Biochemist: The target is a DUF177 domain-containing protein from Campylobacterota.

Its sequence: MKIVFDKIGSTAKPFELEVRGIQMAGILQKSGYHRVLLDANVYGQLELDCDRCGVTYTSPADYALKLTLSDMFSEDKDDLDIIEFLDGVIDLTYILESEINALKESYHYCSKCDDSDEDFEIEY

The starting antibody Fv: VH: EVTLKESGPALVKPTQTLTLTCTFSGFSLSAPGGAVGWIRQPPGKALEWLANIYSSDGKRYNPSLKNRLTISKDTSKNQVVLTMTNMDPVDTATYYCARIRFLAFAVWGQGTMVTVSS VL: DIQMTQSPSSLSASVGDRVTITCLASEDIRKMLAWYQQKPGKAPKLLIYAASTLQSGVPSRFSGSGSGTDYTLTISSLQPEDFATYYCQQGYSKSVTFGGGTKVEIK

The two are predicted to dock like this:
């Protein structure tokens, strides 16, 4: 799902999409000079593979997402909180895929494999 | 055209479990962005949200009723089922199911009146 | 939970009047607000979502505005078919909440 940057005004523009069982729904609105604010909810069941046993399992995702988007290159290397779309086209699918990939990096083991690792204090 | 219809008992005794079925057409819960919610309205009173279910099988529940509610779906039948335990006369209401779009209830069923009485 | 305080709870108006209904959220809901119309014995009907976006098929005399915690539904020229109860709803939090409703009656 792609939206032309210049078509985003001060009036909230609603959007919704889904990628791999994760939904993102919310609004886009102009927030400043070459700035668009994305306010959304990200929710669904994140599909994961256990690093130990390889079983596919799910973990819920349900959080608020706030991003600043720009169609201009930022020369401020110390403040890189802005996602840039230099072709003037916001790619919401790319944003959601990036969120999914970042979430997956925080998960390593299914509940069974993670519980077995927590036996470090057991000497019975 | 999107349509939804609620079905279930019109009368339930106190302490019994209510099971309501929402049958819908014109969209799929297996398609991206599919979502259905349940809302109730006691006679002459305001709307009260109960639960949502999403195409991902994600679920949200009204926190004041969470221990009494279960929502599930059967995507092959285009159905969503709401179960509410330990019914009480204060739960007497019209129960609606609705399609969710853009964080709002875009299309509603006609509603089904459920009376909880001895 | 986000509390939605709707005012007034009822009003009387004449055909042609400009009607304004307000909805206050207990915290910032980021314009994730919807308005519904409900006639006696009928299901609610979505009028507006995302604070200001008109649902398809809804007359242009209906408009929504607001941001943060303060939101308004306006009917620019009340018609006979607009006598109903109106509800606001926030979709920002994990738990959906509605306002208490505003009954618009004929004067």
């Amino acid at each position: 799902m792609k939206i032309v940057f210049d078509k985003i005004g001060s009036t909230a523009k609603p959007f919704e999409l889904e990628v791999r069982g994760i939904q993102m729904a919310g609004i886009l609105q102009k927030s400043g000079y070459h700035r668009v604010l994305l306010d959304a909810n990200v929710y669904g069941q994140l599909e994961l593979d256990c690093d130990r046993c390889g079983v596919t399992y799910t973990s819920p995702a349900d959080y608020a997402l706030k991003l600043t988007l720009s169609d201009m290159f930022s020369e401020d290397k110390d403040d890189l909180d802005i996602i840039e779309f230099l072709d003037g086209v916001i790619d919401l699918t790319y944003i959601l895929e990036s969120e999914i990939n970042a979430l997956k990096e925080s998960y390593h083991y299914c509940s069974k494999c993670d519980d077995s690792d927590e036996d470090f204090e057991i000497e019975y | 055209e999107v349509t939804l219809k609620e079905s279930g008992p019109a009368l339930v005794k106190p302490t019994q479990t209510l099971t309501l079925t929402c049958t819908f057409s014109g969209f799929s819960l297996s398609a991206p962005g599919g979502a259905v919610g349940w809302i109730r309205q006691p006679p002459g009173k305001a709307l009260e949200w109960l639960a949502n279910i999403y195409s991902s099988d994600g679920k949200r529940y009204n926190p004041s009723l969470k221990n009494r509610l279960t929502i599930s779906k059967d995507t092959s039948k285009n159905q969503v089922v709401l179960t509410m335990t330990n019914m009480d006369p204060v739960d007497t209401a019209t129960y609606y199911c609705a399609r969710i779009r853009f964080l709002a209830f875009a299309v509603w069923g006609q509603g089904t009146m459920v009376t909880v009485s001895s | 939970d986000i509390q939605m305080t709707q005012s007034p709870s009822s009003l009387s108006a004449s055909v042609g009047d400009r009607v304004t209904i307000t909805c206050l959220a207990s915290e910032d809901i980021r314009k994730m607000l919807a308005w519904y119309q409900q006639k006696p014995g009928k299901a609610p009907k979505l009028l507006i979502y995302a604070a200001s976006t008109l649902q398809s098929g809804v007359p242009s005399r209906f408009s929504g505005s607001g941001s943060g915690t303060d939101y308004t539904l306006t009917i620019s020229s009340l018609q006979p078919e607009d006598f109903a109860t109106y509800y606001c709803q926030q979709g920002y939090s994990k738990s959906v909440t509605f306002g208490g409703g505003t009954k618009v009656e004929i004067k």

Structural biologist: The structures and binding changes are computed rather than measured, reflecting how a prediction model judges each variant's interface.

Biochemist: Numbering sequentially along each chain, what does heavy-chain Ser56Gln do in the first trial?

Structural biologist: It is predicted to impair binding severely. In the starting design, our baseline, this CDR-H2 serine rests against target Gly21. With glutamine, the antibody cannot be placed reliably on the target. The spot may be too confined for a longer side chain, and serine stays.

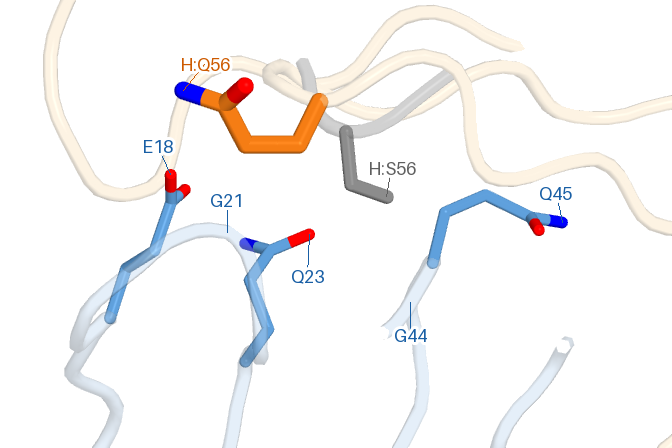
Heavy-chain Ser56Gln, with the old side chain in gray, the new one in orange, and target Glu18, Gly21, Gln23, Gly44 and Gln45 in blue. Dashes in these pictures mark polar contacts in a single prediction; the description keeps to bonds found in a majority of the models.

Biochemist: What about heavy-chain Ser56Asp?

Structural biologist: That variant is also predicted to bind much more weakly, and its docking is uncertain. Aspartate is shorter than glutamine, but it is still larger than serine and would bring a charge up against target Gly21. Together, these trials suggest a preference for something small and neutral.

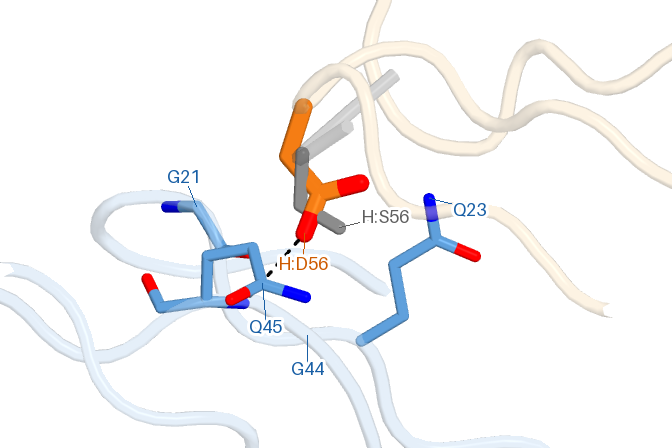
Heavy-chain Ser56Asp, with target Gly21, Gln23, Gly44 and Gln45.

Biochemist: How does heavy-chain Leu103Gly fare in CDR-H3?

Structural biologist: The substitution is predicted to be very harmful. The baseline leucine makes a nonpolar contact with target Ala25, while the variant has no dependable bound structure. Glycine removes the side chain and allows more backbone motion, so it could both leave a gap and loosen the loop.

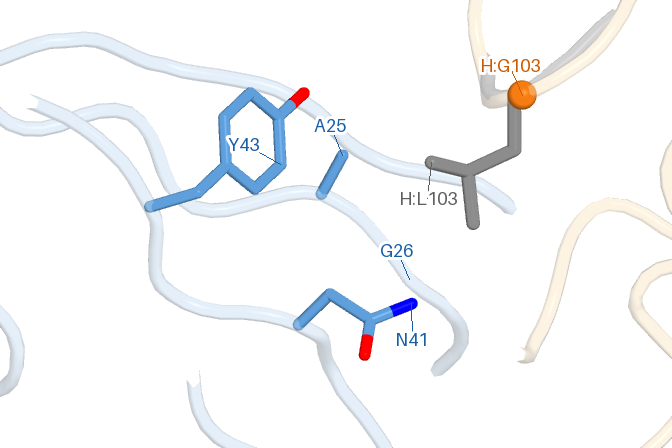
Heavy-chain Leu103Gly overlaid on the baseline pose, with target Ala25, Gly26, Asn41 and Tyr43.

Biochemist: And next door, heavy-chain Phe102Arg?

Structural biologist: Much weaker binding is predicted. The phenylalanine lies along target Pro14, Phe15 and Glu16, and its backbone hydrogen-bonds to that glutamate. Arginine might seem a good partner for an acidic residue, but no convincing complex emerges. I infer that a flexible, charged side chain cannot replace a flat ring against this strand.

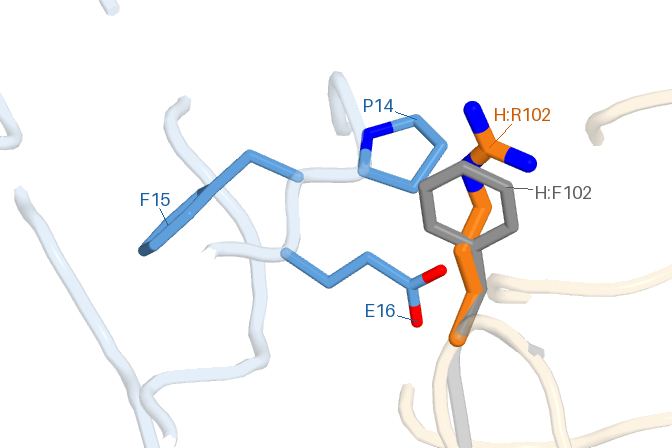
Heavy-chain Phe102Arg overlaid on the baseline pose, with target Pro14, Phe15 and Glu16.

Biochemist: What happens with heavy-chain Tyr54Phe?

Structural biologist: It is predicted to impair binding greatly, so the starting design remains the baseline. This CDR-H2 tyrosine sits against target Gln23 and Tyr43, and with phenylalanine the antibody's placement becomes doubtful. Only a hydroxyl is removed, and it has no modelled hydrogen bond to the target, so the contacts do not explain the result.

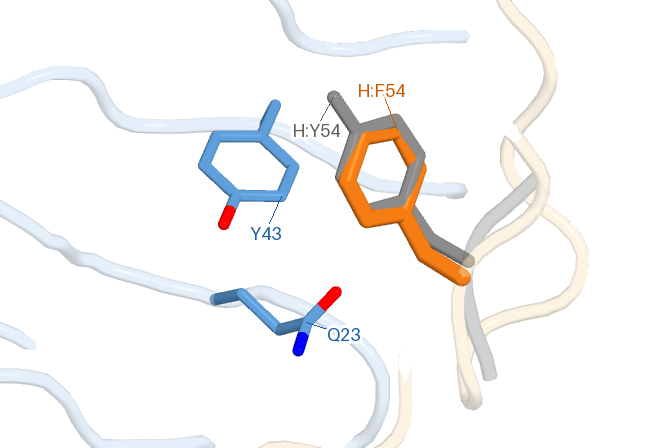
Heavy-chain Tyr54Phe, with target Gln23 and Tyr43.

Biochemist: In CDR-H1, what does heavy-chain Gly33Val do?

Structural biologist: This variant is predicted to bind more tightly, and it becomes the baseline. Glycine offers only a backbone hydrogen bond to target Glu18. Valine keeps that bond and adds packing against target Glu16 and Leu17, plausibly filling unused space along the strand.

Other contacts shift too. Heavy-chain Ser55 gains a hydrogen bond to target Gln23, heavy-chain Leu103 reaches target Tyr43, and light-chain Tyr92 meets target Ala64. Meanwhile, heavy-chain Tyr54 leaves target Gln23, and light-chain Lys31 loses both its contact with target Ala12 and its hydrogen bond to the backbone of target Ser10. The benefit may therefore not be purely local.

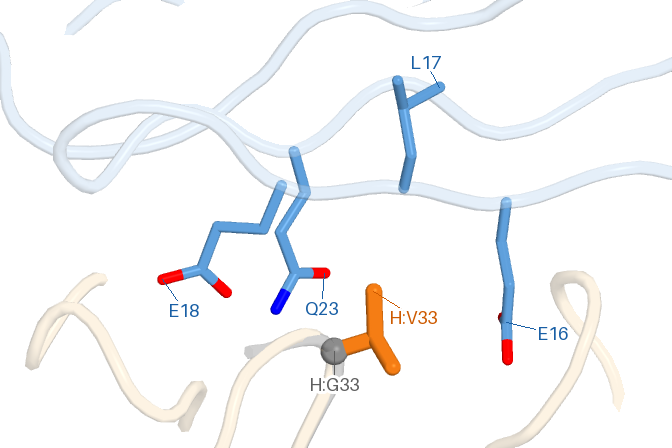
Heavy-chain Gly33Val, with target Glu16, Leu17, Glu18 and Gln23.

Biochemist: How does light-chain Tyr92Lys compare with that baseline?

Structural biologist: It is predicted to be very harmful and is dropped. This CDR-L3 tyrosine hydrogen-bonds through its backbone to target Asn41 and leans on target Ala64. The lysine variant gives no trustworthy arrangement to inspect, but a positive charge may be poorly accommodated near the nonpolar alanine.

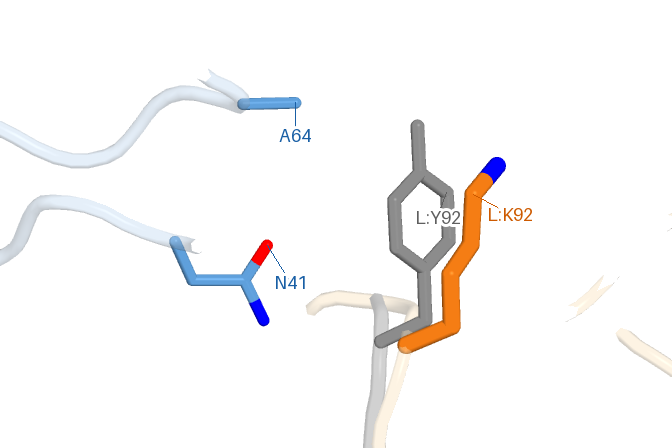
Light-chain Tyr92Lys, with target Asn41 and Ala64.

Biochemist: Back in CDR-H3, what about heavy-chain Phe102Lys?

Structural biologist: The antibody is predicted to bind far more weakly, with no well-defined position on the target. Like arginine, lysine removes the ring that covers target Pro14, Phe15 and Glu16. A possible attraction to the glutamate apparently cannot make up for that packing, and phenylalanine stays.

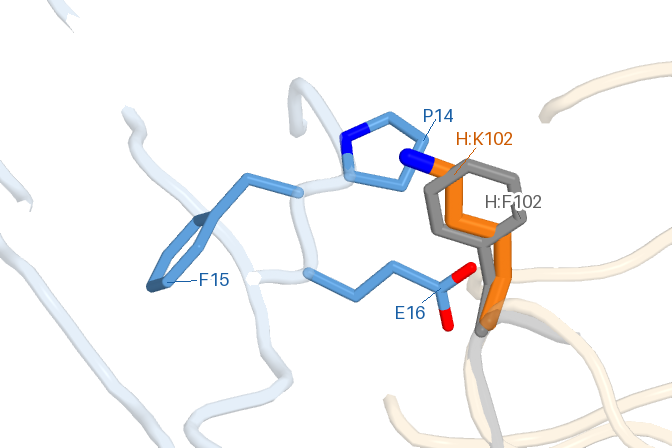
Heavy-chain Phe102Lys overlaid on the baseline pose, with target Pro14, Phe15 and Glu16.

Biochemist: And light-chain Tyr92Val?

Structural biologist: That substitution is predicted to improve binding and is carried forward. Valine gives up the contact with target Ala64 but preserves the backbone hydrogen bond to target Asn41. Light-chain Arg30 gains hydrogen bonds to target Asn41 and the backbone of target Ala40. In exchange, heavy-chain Ser55 loses its bond to target Gln23, and light-chain Met32 comes away from target Asp39.

So the ring is dispensable here, which points to lysine's own charge or shape as the earlier problem. A compact, neutral side chain may let the neighbouring loop settle more favorably.

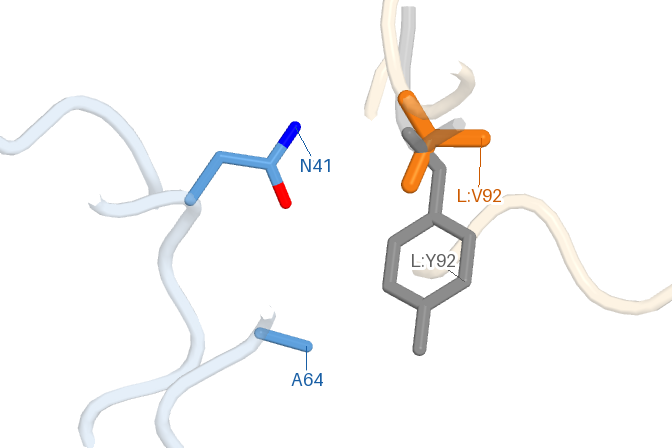
Light-chain Tyr92Val, with target Asn41 and Ala64.

Biochemist: What comes of light-chain Arg30Lys?

Structural biologist: It is predicted to impair binding sharply, so arginine is retained. This CDR-L1 residue packs against target Asp39 and forms a salt bridge with it, alongside the hydrogen bonds to target Ala40 and Asn41. Lysine keeps the charge, yet the binding mode becomes uncertain. Its amino group probably cannot span the partners that arginine's broad guanidinium group can reach.

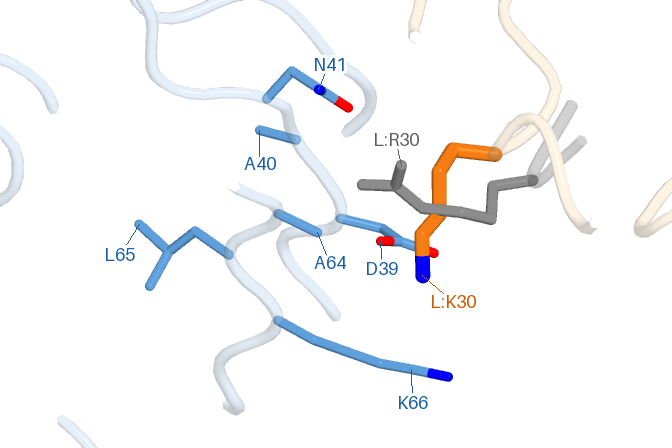
Light-chain Arg30Lys, with target residues including Asp39, Ala40, Asn41 and Lys66.

Biochemist: What does heavy-chain Gly58Phe do?

Structural biologist: It is predicted to be helpful and joins the baseline. The CDR-H2 glycine only grazes target Gln45, whereas phenylalanine spreads across target Tyr43, Gly44, Gln45, Pro60 and Asp62. The likely benefit is that the ring covers a largely unused surface. Even polar residues offer backbone and side-chain carbons for a ring to lie against.

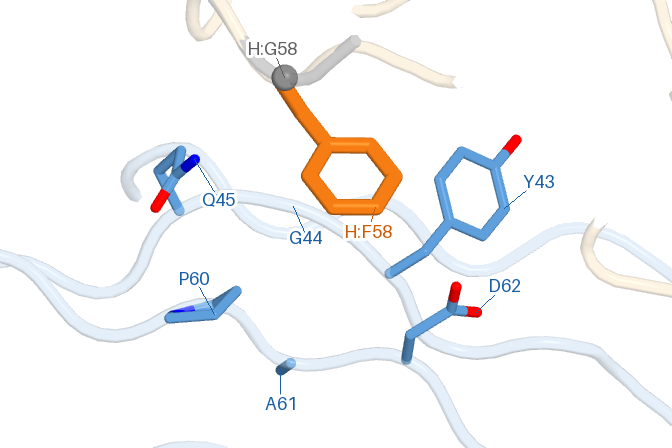
Heavy-chain Gly58Phe, with target Tyr43, Gly44, Gln45, Pro60, Ala61 and Asp62.

Biochemist: How does heavy-chain Arg101Tyr turn out?

Structural biologist: The variant is predicted to bind more weakly and is set aside. The CDR-H3 arginine lies against target Glu16 and forms a salt bridge with it, while tyrosine hardly reaches it. Heavy-chain Phe102 also trades its packing on that glutamate for target Ala25 and Gly26. Losing the charge pair probably costs more than those new contacts return.

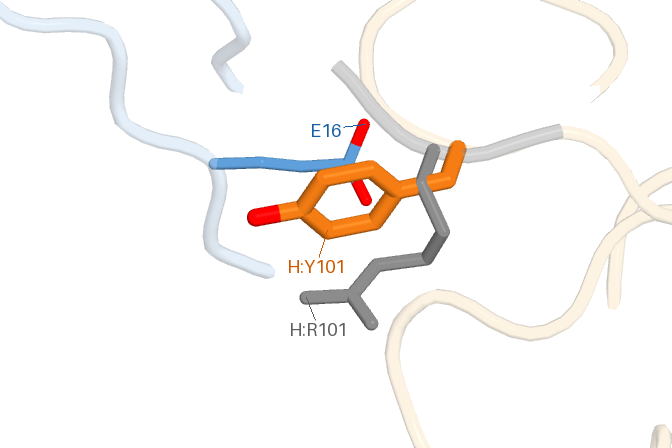
Heavy-chain Arg101Tyr, with target Glu16.

Biochemist: What about heavy-chain Ser55Asn?

Structural biologist: It is predicted to be harmless, leaving binding about the same. Asparagine maintains this CDR-H2 position's hydrogen bond to target Glu18 and adds some packing there, while heavy-chain Ser56 gains a hydrogen bond to the backbone of target Gln45. Either small polar residue seems adequate, and the extra contacts bring no evident advantage. The baseline keeps serine.

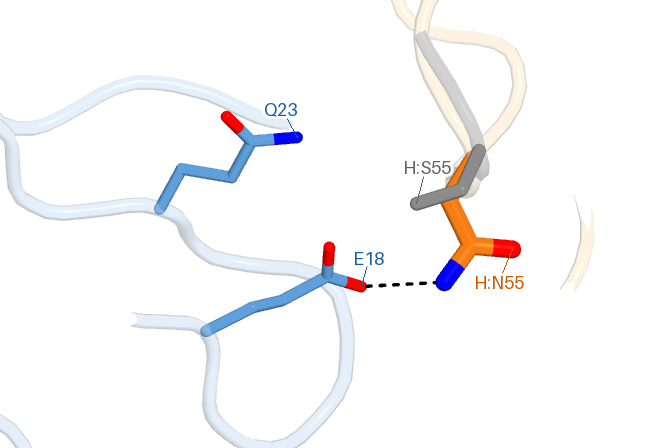
Heavy-chain Ser55Asn, with target Glu18 and Gln23.

Biochemist: And heavy-chain Phe102Tyr?

Structural biologist: Binding is predicted to be essentially unchanged, and the baseline stands. Tyrosine reproduces the packing along target Pro14, Phe15 and Glu16, as well as the backbone hydrogen bond to the glutamate. Set beside the arginine and lysine trials, this suggests that the aromatic ring matters and an added hydroxyl is simply tolerated.

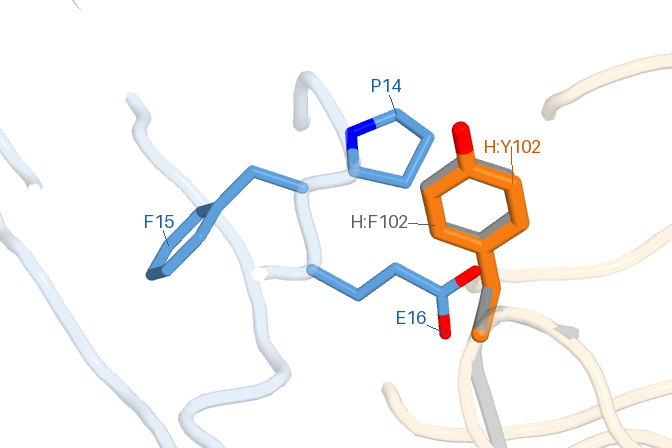
Heavy-chain Phe102Tyr, with target Pro14, Phe15 and Glu16.

Biochemist: Which design comes out best overall?

Structural biologist: The one combining heavy-chain Gly33Val and Gly58Phe with light-chain Tyr92Val. It is predicted to bind much more tightly than the starting antibody, and its interface is modelled with confidence.

Its sequence: VH: EVTLKESGPALVKPTQTLTLTCTFSGFSLSAPVGAVGWIRQPPGKALEWLANIYSSDFKRYNPSLKNRLTISKDTSKNQVVLTMTNMDPVDTATYYCARIRFLAFAVWGQGTMVTVSS VL: DIQMTQSPSSLSASVGDRVTITCLASEDIRKMLAWYQQKPGKAPKLLIYAASTLQSGVPSRFSGSGSGTDYTLTISSLQPEDFATYYCQQGVSKSVTFGGGTKVEIK

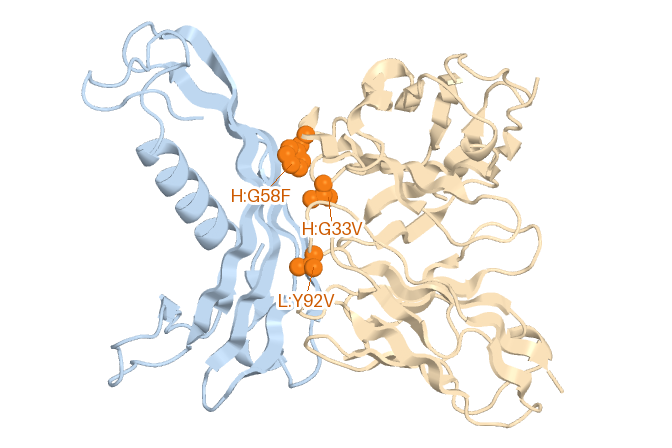
The whole final complex, with the target in pale blue, the antibody in pale orange, and the side chains that differ from the start as orange spheres.

Biochemist: So what does this target want from a binder?

Structural biologist: The predictions favor close packing across its strands, supported by specific polar contacts. Along target Pro14 to Glu18, that means an aromatic ring at heavy-chain 102, arginine at heavy-chain 101 to pair with target Glu16, valine at heavy-chain 33, and serine or asparagine at heavy-chain 55 to hydrogen-bond with target Glu18.

Around target Tyr43, they favor heavy-chain Phe58, Tyr54 and Leu103, with the small heavy-chain Ser56 beside target Gly21. Heavy-chain Arg60 keeps a salt bridge to target Asp62, though no trial tests its importance. At target Asp39 to Asn41, the preferred partners are light-chain Arg30 and a compact, uncharged light-chain Val92.

The predictions argue against arginine or lysine at heavy-chain 102, lysine at light-chain 92, glutamine or aspartate at heavy-chain 56, and giving up either the heavy-chain Leu103 side chain or the heavy-chain Arg101 salt bridge. Even conservative substitutions need care, since heavy-chain Tyr54Phe and light-chain Arg30Lys are both predicted to be very harmful.